# A three-helix minibinder for a Bacillaceae serine hydrolase: fitting a mixed polar and aromatic site

This site poses a mixed chemical problem. Greasy and aromatic side chains sit beside acids, a lysine and loops whose backbone groups can hydrogen-bond. A binder therefore has to bury nonpolar surface while giving the charged and polar groups suitable partners. The target is a serine hydrolase from Bacillaceae, and the binder is a 63-residue minibinder made of three helices.

Everything here is computed: the structures are models, and each verdict comes from a structure prediction model's interface score, not from a binding experiment.

Target sequence: MKKQVLFIHSAGPQGGKQGSSPLIAYLQKSLSEDYHLSCPAMPNPENPSYASWKAILKEKLSELNGNVVLIGHSLGGSVLLKFLSEEACDLSISGLFVMGSPYWGLDKEWFNREFELSNDFSSRVSQITQIYLYQSRNDDVVPFSHFEHYEYKLPHAKTRVFENYGHLFQNDLPELVLDIESTR

Starting binder sequence: MKMTKEERRAQILREIEELRAELAEHESYPADYFIRNGVKSKAMNRYLIEQRIAALEEELEEL

Computed backbone of the complex, before any changes:
């Protein structure tokens, strides 16, 4: 059986060079045949709501069995963390990848109660031993301070910091494939 | 009738102009305005407008 990878995309338009589409295309090309990559279209990506994205996430997780890798890009990472901290999940999560994701509510420009994590969210995801935090220093959408805050809240997470990948991670990213392959 | 490439190009340029005006207006509001209205962050709204523009610019290059 192929190892399941579920990818939750960013807010905004998808396709072409937009949103998560280049990163998804890279993963489709670069993951070996031992993996099955699922990338559900999330509802109303240009006007997202946590409730509607949670509903699709819940449905897609219910279709999976066994050991899974979860990847969230930008909003997708915030949604995955919130979901896993608040909802029951029977799946074994072998790896959780949070890539260029805003820490909602950290400052006034990133306020949105729908996507905010509780202060104790880290204890609620502590059973996930393989959490990866990815950030590029030249991300012009999500300030680096949000990555530093995730690092503070998740001190056991593994981290990858890049210099020139921007918000979209559009270049080849062999570190991601290696990290996915290293999850148990 | 189907829109010609020239008509679509003109439409895209108008839409980009409108979105850049929207972005400028959006940037003129303080973050507290969005907090008081309780729905979406200033940063998220800025990102979404910018992503709509980028998508249109990509389409324009391919016409």
């Amino acid at each position: 059986m192929k190892k399941q990878v579920l990818f939750i995309h960013s807010a905004g338009p998808q396709g072409g060079k937009q949103g998560s589409s280049p990163l998804i295309a890279y993963l489709q090309k670069s993951l070996s045949e031992d993996y099955h990559l699922s990338c559900p279209a999330m509802p109303n990506p240009e006007n997202p709501s946590y409730a509607s994205w949670k509903a699709i996430l819940k449905e897609k997780l219910s279709e999976l069995n066994g050991n899974v890798v979860l990847i969230g890009h930008s909003l997708g990472g915030s949604v995955l963390l919130k979901f896993l901290s608040e909802e029951a999940c029977d799946l074994s999560i072998s790896g959780l990848f949070v890539m260029g994701s805003p820490y909602w509510g950290l400052d006034k420009e990133w306020f949105n109660r729908e996507f905010e994590l509780s202060n104790d969210f880290s204890s609620r995801v502590s059973q996930i031993t393989q959490i990866y935090l990815y950030q590029s220093r030249n991300d012009d959408v999500v300030p680096f301070s949000h990555f530093e805050h995730y690092e503070y809240k998740l001190p056991h997470a593994k981290t990858r910091v890049f210099e020139n990948y921007g918000h979209l991670f559009q270049n080849d990213l062999p570190e991601l494939v290696l990290d996915i392959e290293s999850t148990r | 009738m189907k829109m010609t490439k020239e008509e679509r190009r003109a439409q895209i340029l108008r839409e980009i102009e409108e979105l850049r005006a929207e972005l400028a207006e959006h940037e003129s509001y303080p973050a507290d305005y969005f907090i008081r209205n309780g729905v979406k962050s200033k940063a998220m709204n800025r990102y979404l407008i910018e992503q709509r523009i980028a998508a249109l610019e990509e389409e324009l290059e391919e016409l």

In the starting model, binder helix 2 placed A31 against target K108 and I35 against target F111. The following loop and helix 3 made most of the other contacts. Binder S41 and A43 lay near target W110, M44 reached target A11, L75 and W104, and Y47 sat against target V141 and H167. Two binder arginines formed salt bridges, R46 with target E109 and R52 with target E46. Near the end of helix 3, E58 met target K17 and Q18. Helix 1 made no steady contact.

Each variant below was built on the current lead, the best-scoring design up to that point, and compared with it.

## K40Y/Y47A

This variant changed K40, in the loop before binder helix 3, and Y47, within that helix. It was predicted to be deleterious, so the starting design remained the current lead.

K40 had made only light contact with target E46, N47, F111 and N112, whereas Y47 packed against target V141 and H167. The variant had no reliably modelled placement, so its new contacts are unknown. A likely contributor is the loss of the Y47 ring, since alanine is too small to cover the same surface. The effect of Y40 cannot be separated from it.

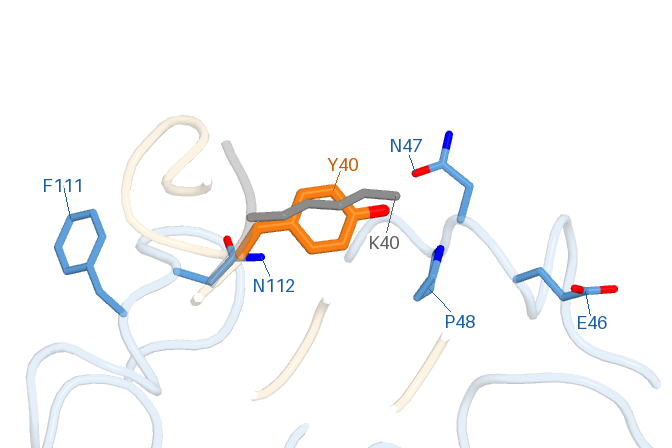
K40Y laid onto the earlier design's pose, with the old side chain gray, the new one orange and target residues E46, N47, P48, F111 and N112 blue. Here and below, any dashes link polar atoms that lie close in one sampled model; the discussion ignores those that don't recur across predictions.

## K42V/M44L/E58Q

All three edits fell on binder helix 3: K42 and M44 near its start, E58 near its end. The variant was a poorer predicted binder and was not carried forward.

In the current lead, K42 packed on target E109 and paired with it backbone to backbone. M44 filled a space beside target A11, L75 and W104, and the E58 side chain hydrogen-bonded to Q18 and to the backbone of K17. No dependable pose emerged for the variant. One plausible cost is electrostatic, because V42 and Q58 both removed charges that had faced oppositely charged target residues. The result does not show which edit mattered most.

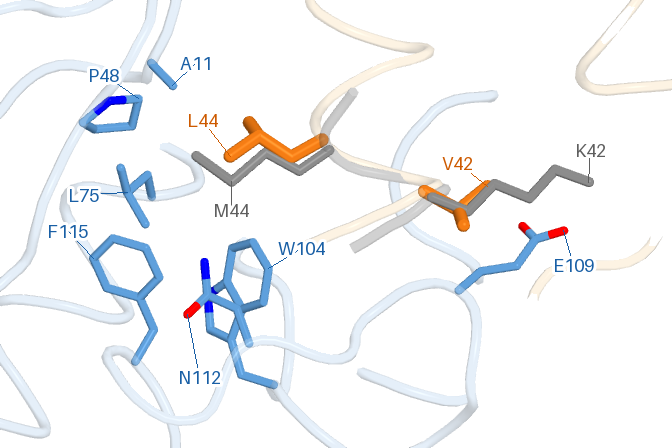
M44L and K42V, shown with target residues A11, P48, L75, W104, E109, N112 and F115.

## Y47L/Q51H

Here two positions one turn apart on binder helix 3 changed together. The pair was predicted to weaken binding, and the current lead stayed as it was.

Y47 had packed on target V141 and H167, and Q51 on target P13. The model gave no trustworthy arrangement for L47 or H51. Leucine is nonpolar but lacks tyrosine's aromatic ring and hydroxyl, so greasiness alone may not replace Y47. That remains tentative, because H51 changed at the same time.

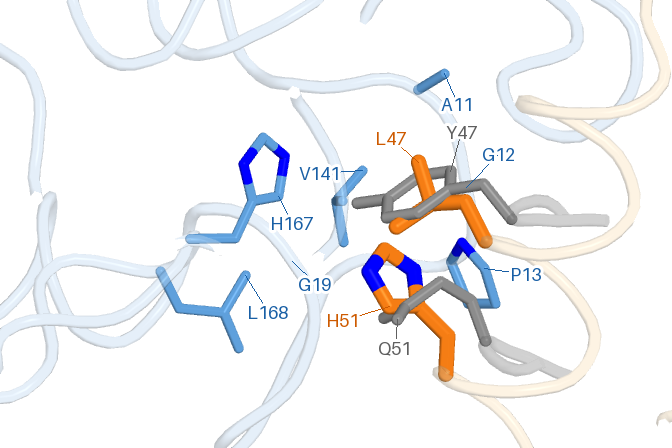
Y47L and Q51H, shown with target residues A11, G12, P13, G19, V141, H167 and L168.

## D32N/V39T/Q51Y

This variant altered D32 on binder helix 2, V39 in the loop and Q51 on helix 3. It was far inferior by the score, and none of its edits was kept.

D32 had no steady target contact, V39 used its backbone to hydrogen-bond with target N112, and Q51 packed on target P13. The variant's placement was too uncertain to read new contacts from. Tyrosine is much bulkier than glutamine, so crowding near P13 is a possible cause. The old contacts alone do not explain so large a drop.

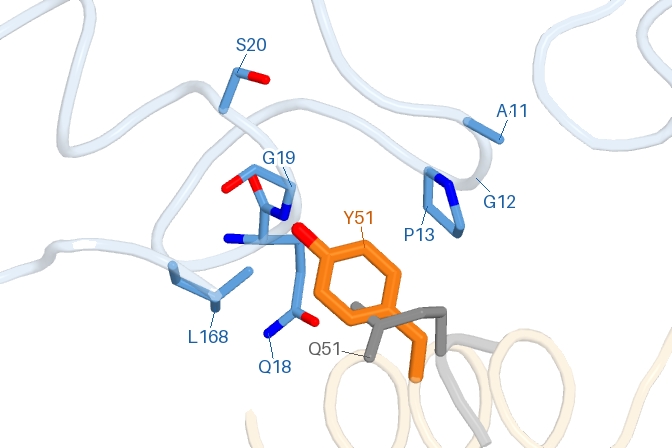
Q51Y laid onto the earlier design's pose, with target residues A11, G12, P13, Q18, G19, S20 and L168.

## E17A/K40Q

One edit lay on binder helix 1, away from the target, and the other in the loop before helix 3. Together they were predicted to be beneficial, and both were carried forward in a new current lead.

Residue 17 had no steady target contact before or after. At position 40, lysine's light contacts gave way to a hydrogen bond from the Q40 side chain to the backbone of target P48. Binder D32 also came to pack on target K108. A neutral, polar amide appears to suit this loop-facing position, although the gain belongs to the pair and E17A was not tested alone.

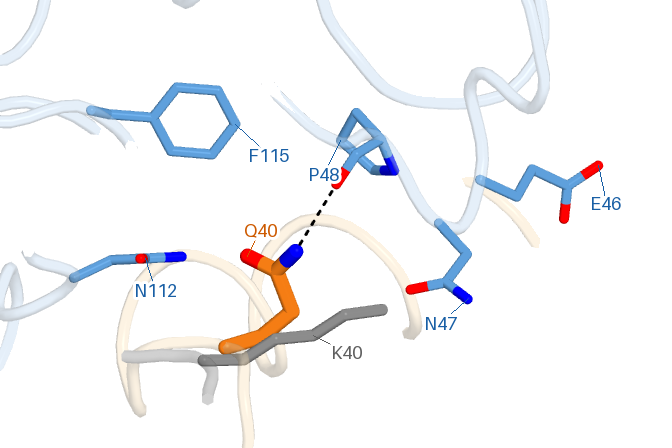
K40Q, shown with target residues E46, N47, P48, N112 and F115.

## L48I

This single edit exchanged one nonpolar side chain for another of the same size on binder helix 3. It was predicted to strengthen binding, so I48 joined A17 and Q40 in the current lead.

L48 had packed on target A11 and E46; I48 kept the contact with E46 but not the one with A11. Elsewhere, Q40 gained a hydrogen bond to target N47, while some contacts from D32, I35 and E58 were lost. Isoleucine's different branching may fit better here, but the contact changes do not clearly explain the improvement. With nothing else altered, the gain can be assigned to L48I.

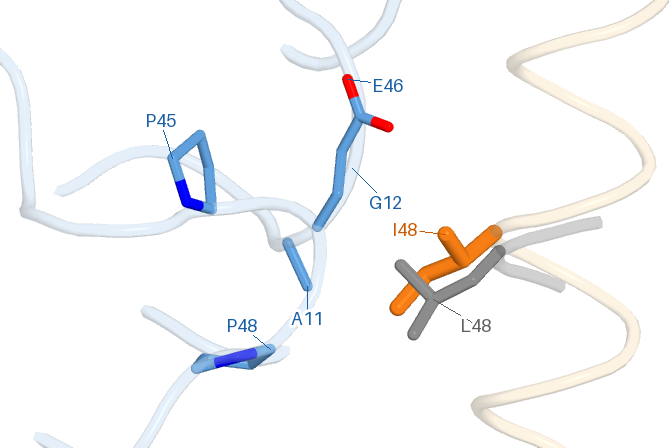
L48I, shown with target residues A11, G12, P45, E46 and P48.

## D32Q/R36E/Q51E

Two edits were on binder helix 2 and one on helix 3. The combination was a better predicted binder, and all three edits entered the current lead.

D32 had formed a salt bridge with target K108, while Q32 only grazed that lysine. Residue 36 had no steady contact in either design. E51 kept the packing of Q51 on target P13 and added a side-chain hydrogen bond to the backbone of G19. That new polar contact may have helped offset the lost salt bridge. In the loop, Q40 exchanged its hydrogen bond to N47 for one to N112, and S41 gained packing on W104 but lost a hydrogen bond to the backbone of E109. The benefit cannot be divided among the three edits.

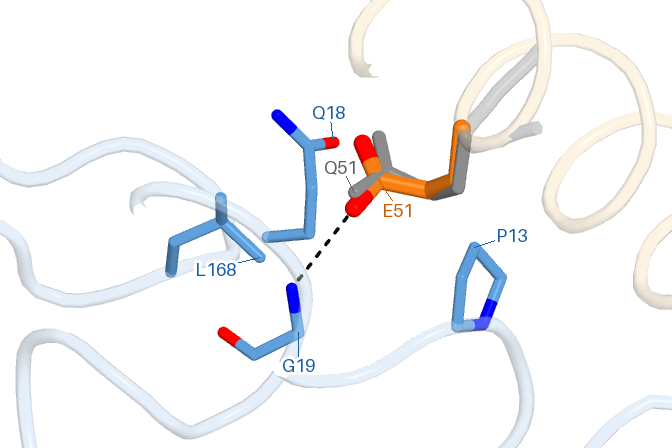
Q51E, shown with target residues P13, Q18, G19 and L168.

## S41K/K42R/E58R

This variant placed longer, positively charged side chains at S41 and E58 and exchanged one basic residue for another at K42. It was predicted to be strongly deleterious, and the current lead did not change.

S41 had packed among target W104, W110 and F111, K42 had packed on target E109, and E58 had met target K17 and Q18. No firm pose was available for the variant. The most straightforward concern is R58, which would bring a positive charge towards positively charged K17. K41 would also put a long charged chain where a small serine had faced aromatic residues, so the blame cannot be assigned to one edit.

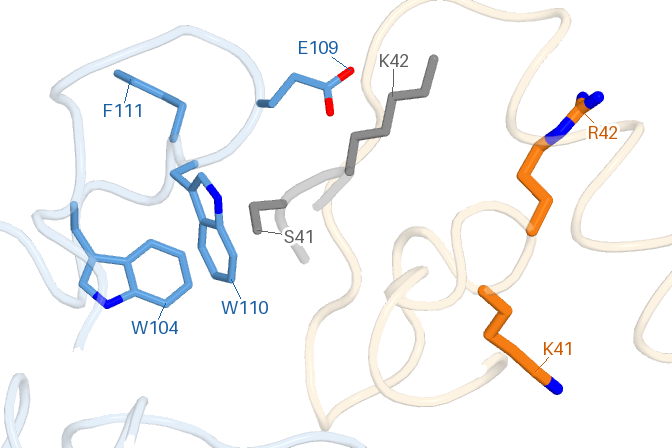
S41K and K42R laid onto the earlier design's pose, with target residues W104, E109, W110 and F111.

## A43G/E58D

Both edits shortened side chains on binder helix 3. The variant was predicted to be neutral, scoring about the same as the current lead, which was retained.

G43 kept the backbone pairing with target E109 but lost alanine's packing on E109 and W110. D58 kept a hydrogen bond to target Q18 but lost the contacts with K17. Aspartate has the same charge as glutamate but is shorter, which fits its reduced reach. Q40 and S41 also rearranged, each gaining one hydrogen bond and losing another contact. The model appeared to tolerate these exchanges.

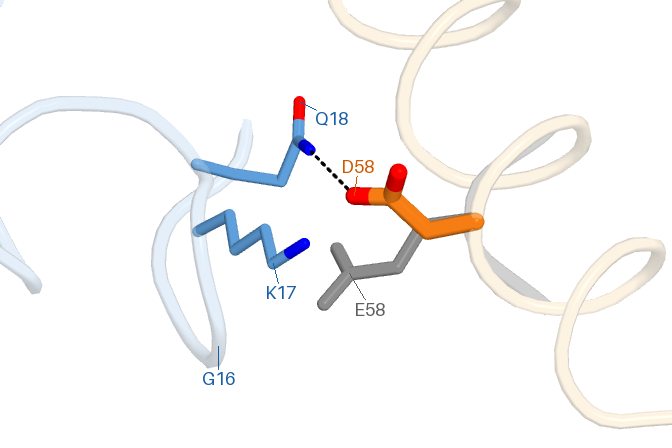
E58D, shown with target residues G16, K17 and Q18.

## H26N/A43G/E58D

The same two helix 3 edits were combined here with H26N on binder helix 1. Again the prediction was essentially unchanged, and the current lead stayed in place.

Residue 26 had no steady target contact as histidine or asparagine. G43 and D58 showed the same local losses as before, and Q40 lost its hydrogen bonds to N112 and to the backbone of P48. The contacts do not explain why these losses carried no clear penalty. At most, H26N made no visible difference against this background.

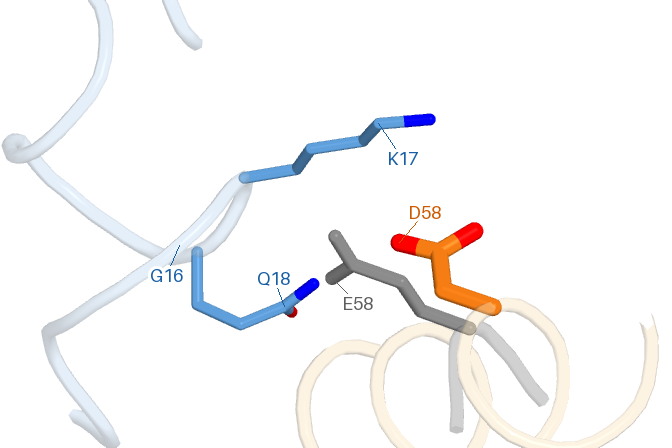
E58D in the variant that also carries H26N and A43G, shown with target residues G16, K17 and Q18.

## Q32M/R46H

This pair changed Q32 on binder helix 2 and R46 on helix 3. It was far poorer by the score, and neither edit was adopted.

Q32 had only brushed target K108, but R46 formed a salt bridge with target E109. The variant lacked a well-defined pose. Histidine is shorter than arginine and often uncharged near neutral pH, so a weakened partnership with E109 is a reasonable inference. M32 may also have contributed.

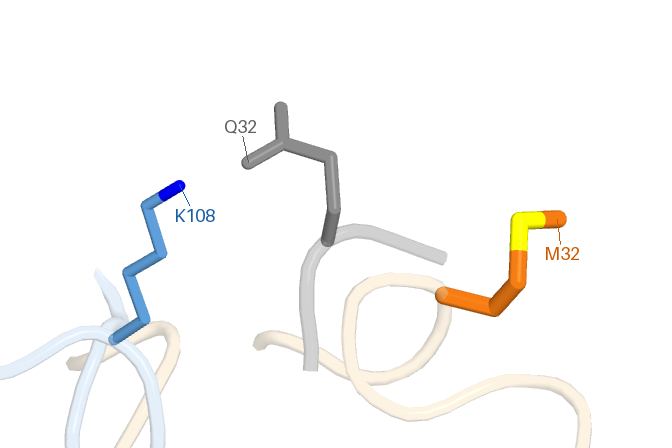
Q32M laid onto the earlier design's pose, with target residue K108.

## Q32L/R52A/E58N

Three polar or charged binder residues were replaced here, one on helix 2 and two on helix 3. The variant was predicted to weaken binding greatly, and the current lead was kept.

R52 had formed a salt bridge with target E46, E58 had contacted target K17 and Q18, and Q32 had lain lightly against K108. The model did not place the altered binder with confidence. A52 cannot supply a positive charge to E46, and N58 cannot supply a negative one to K17. Loss of charge pairing is thus a sensible explanation, though not an isolated one.

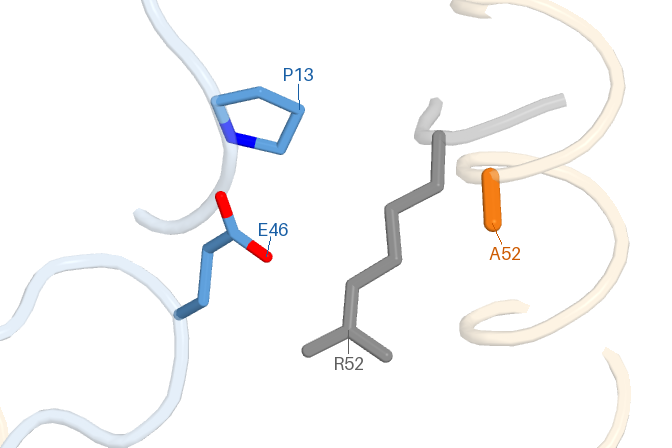
R52A laid onto the earlier design's pose, with target residues P13 and E46.

## Y47R/R52W

This variant placed a charged residue where an aromatic one had been, and an aromatic residue where a charged one had been, both on binder helix 3. It was far inferior by the score and was not carried forward.

Y47 had packed on target V141 and H167, while R52 had paired with target E46. No reliable new contacts could be assigned. R47 would place a charge beside nonpolar V141, and W52 would lack the charge that matched E46. Either change could have hurt, and the result does not separate them.

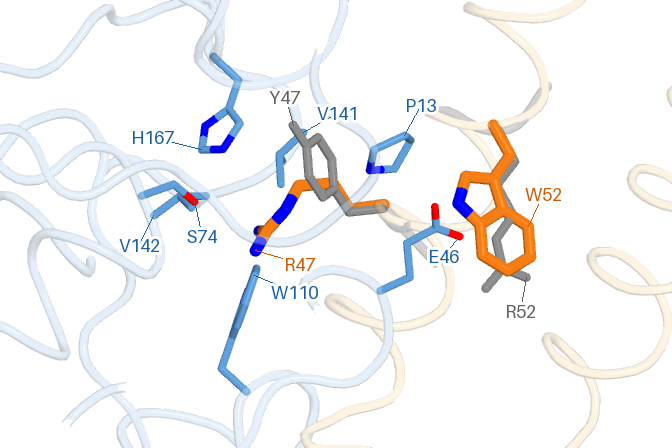
R52W and Y47R laid onto the earlier design's pose, with target residues P13, E46, S74, W110, V141, V142 and H167.

## A43G

This edit removed one methyl group near the start of binder helix 3. On its own it was predicted to be neutral, so A43 stayed in the current lead.

G43 retained the backbone pairing with target E109 but not alanine's packing on E109 and W110. Q40 and S41 shifted some of their contacts, and M44 lost its contact with P48. Because the backbone pairing survived, the small side chain at 43 may contribute little to the predicted interface.

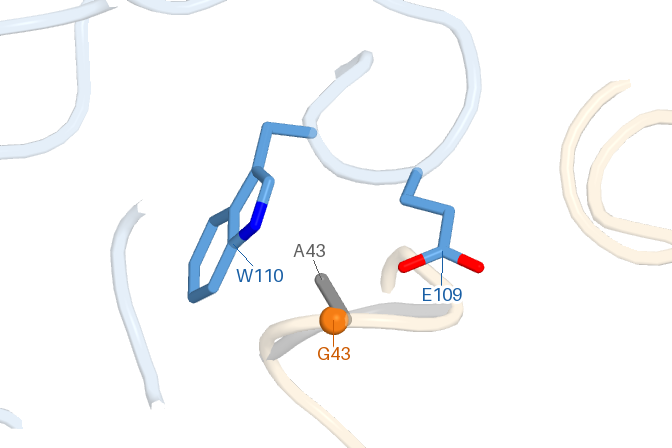
A43G, shown with target residues E109 and W110.

## I35L/A43N/Y47D

The edits here spanned binder helix 2 and helix 3. The variant was predicted to be much worse, and the current lead was unchanged.

I35 had packed on target K108 and F111, A43 on E109 and W110, and Y47 on V141 and H167. The variant's pose was unresolved. D47 would exchange an aromatic surface for a small, negatively charged group beside V141, a probable mismatch. L35 and N43 changed too, so their separate effects remain unknown.

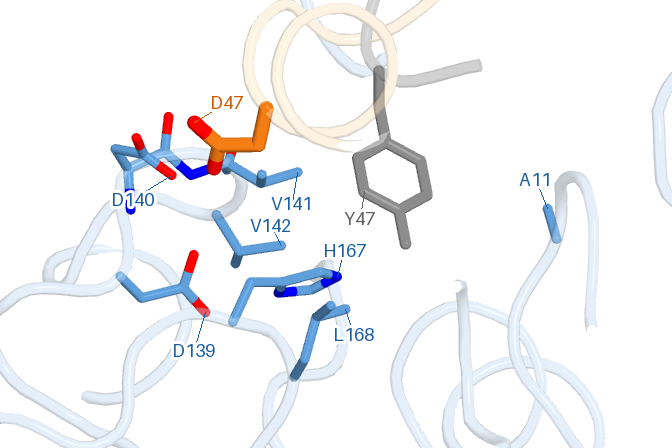
Y47D laid onto the earlier design's pose, with target residues A11, D139, D140, V141, V142, H167 and L168.

## S41E/A43R/Y47R

This variant introduced three charged side chains, one in the binder loop and two on helix 3. It was predicted to be strongly deleterious and was set aside.

S41 had packed among target W104, W110 and F111, A43 had touched E109 and W110, and Y47 had covered V141 and H167. The model offered no secure view of the replacements. Larger, charged groups probably suit these largely aromatic and nonpolar surroundings poorly, but the three edits cannot be ranked.

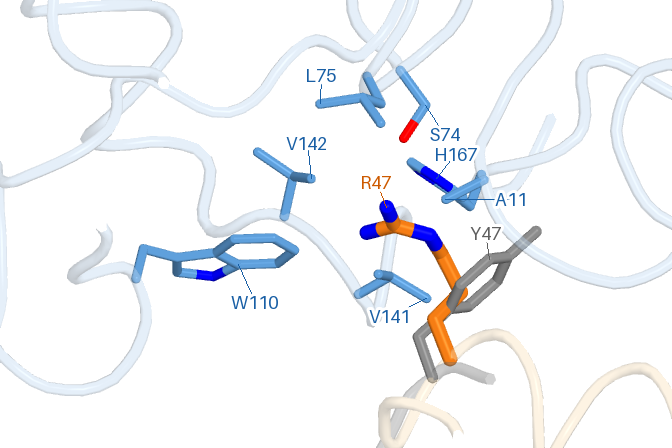
Y47R laid onto the earlier design's pose, with target residues A11, S74, L75, W110, V141, V142 and H167.

## The overall best design

The best design was the lead formed by D32Q/R36E/Q51E on top of E17A/K40Q and L48I. It was far superior to the starting design by the score, and its interface was modelled with confidence.

Final binder sequence: MKMTKEERRAQILREIAELRAELAEHESYPAQYFIENGVQSKAMNRYIIEERIAALEEELEEL

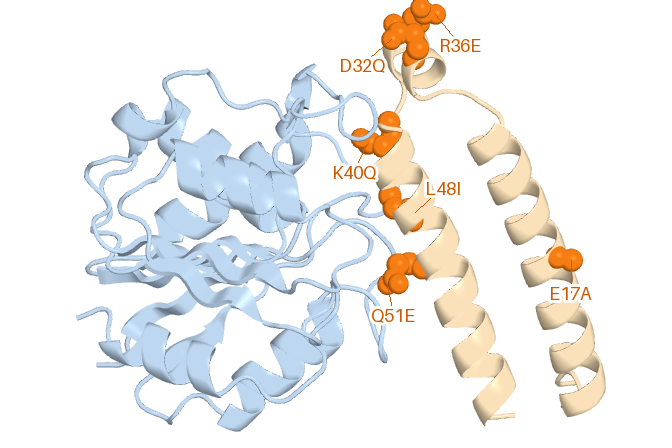
The whole final complex, with the target pale blue, the binder pale orange and the side chains that differ from the start shown as orange spheres.

## What this target wants from a binder

The predictions favor an interface centred on the binder loop at 40 and 41 and on helix 3, with A31 and I35 of helix 2 covering target K108 and F111. Position 40 suits glutamine, whose side chain can hydrogen-bond with the target's P48 and N112 region. Position 41 appears to want a small residue among W104, W110 and F111; both charged replacements accompanied large losses, though always with other edits.

Along helix 3, tyrosine at 47 is the prudent choice against V141 and H167. Alanine, leucine, arginine and aspartate all appeared in poorer variants, but never alone. Isoleucine at 48 has the clearest support, as the only improvement tested by itself. Alanine or glycine is acceptable at 43, where backbone pairing with E109 persists.

Charge should match the target. Arginines at 46 and 52 complement E109 and E46, and an acid at 58 suits the K17 and Q18 region, with aspartate apparently tolerated. Glutamate at 51 can pack on P13 and reach the backbone of G19, while the histidine and tyrosine variants there fared worse. The predictions advise against losing these charges, reversing the one at 58, or putting bulky charged groups among the aromatic residues. Since most of the losing edits were made in combination, these remain working preferences, not proven rules for each position.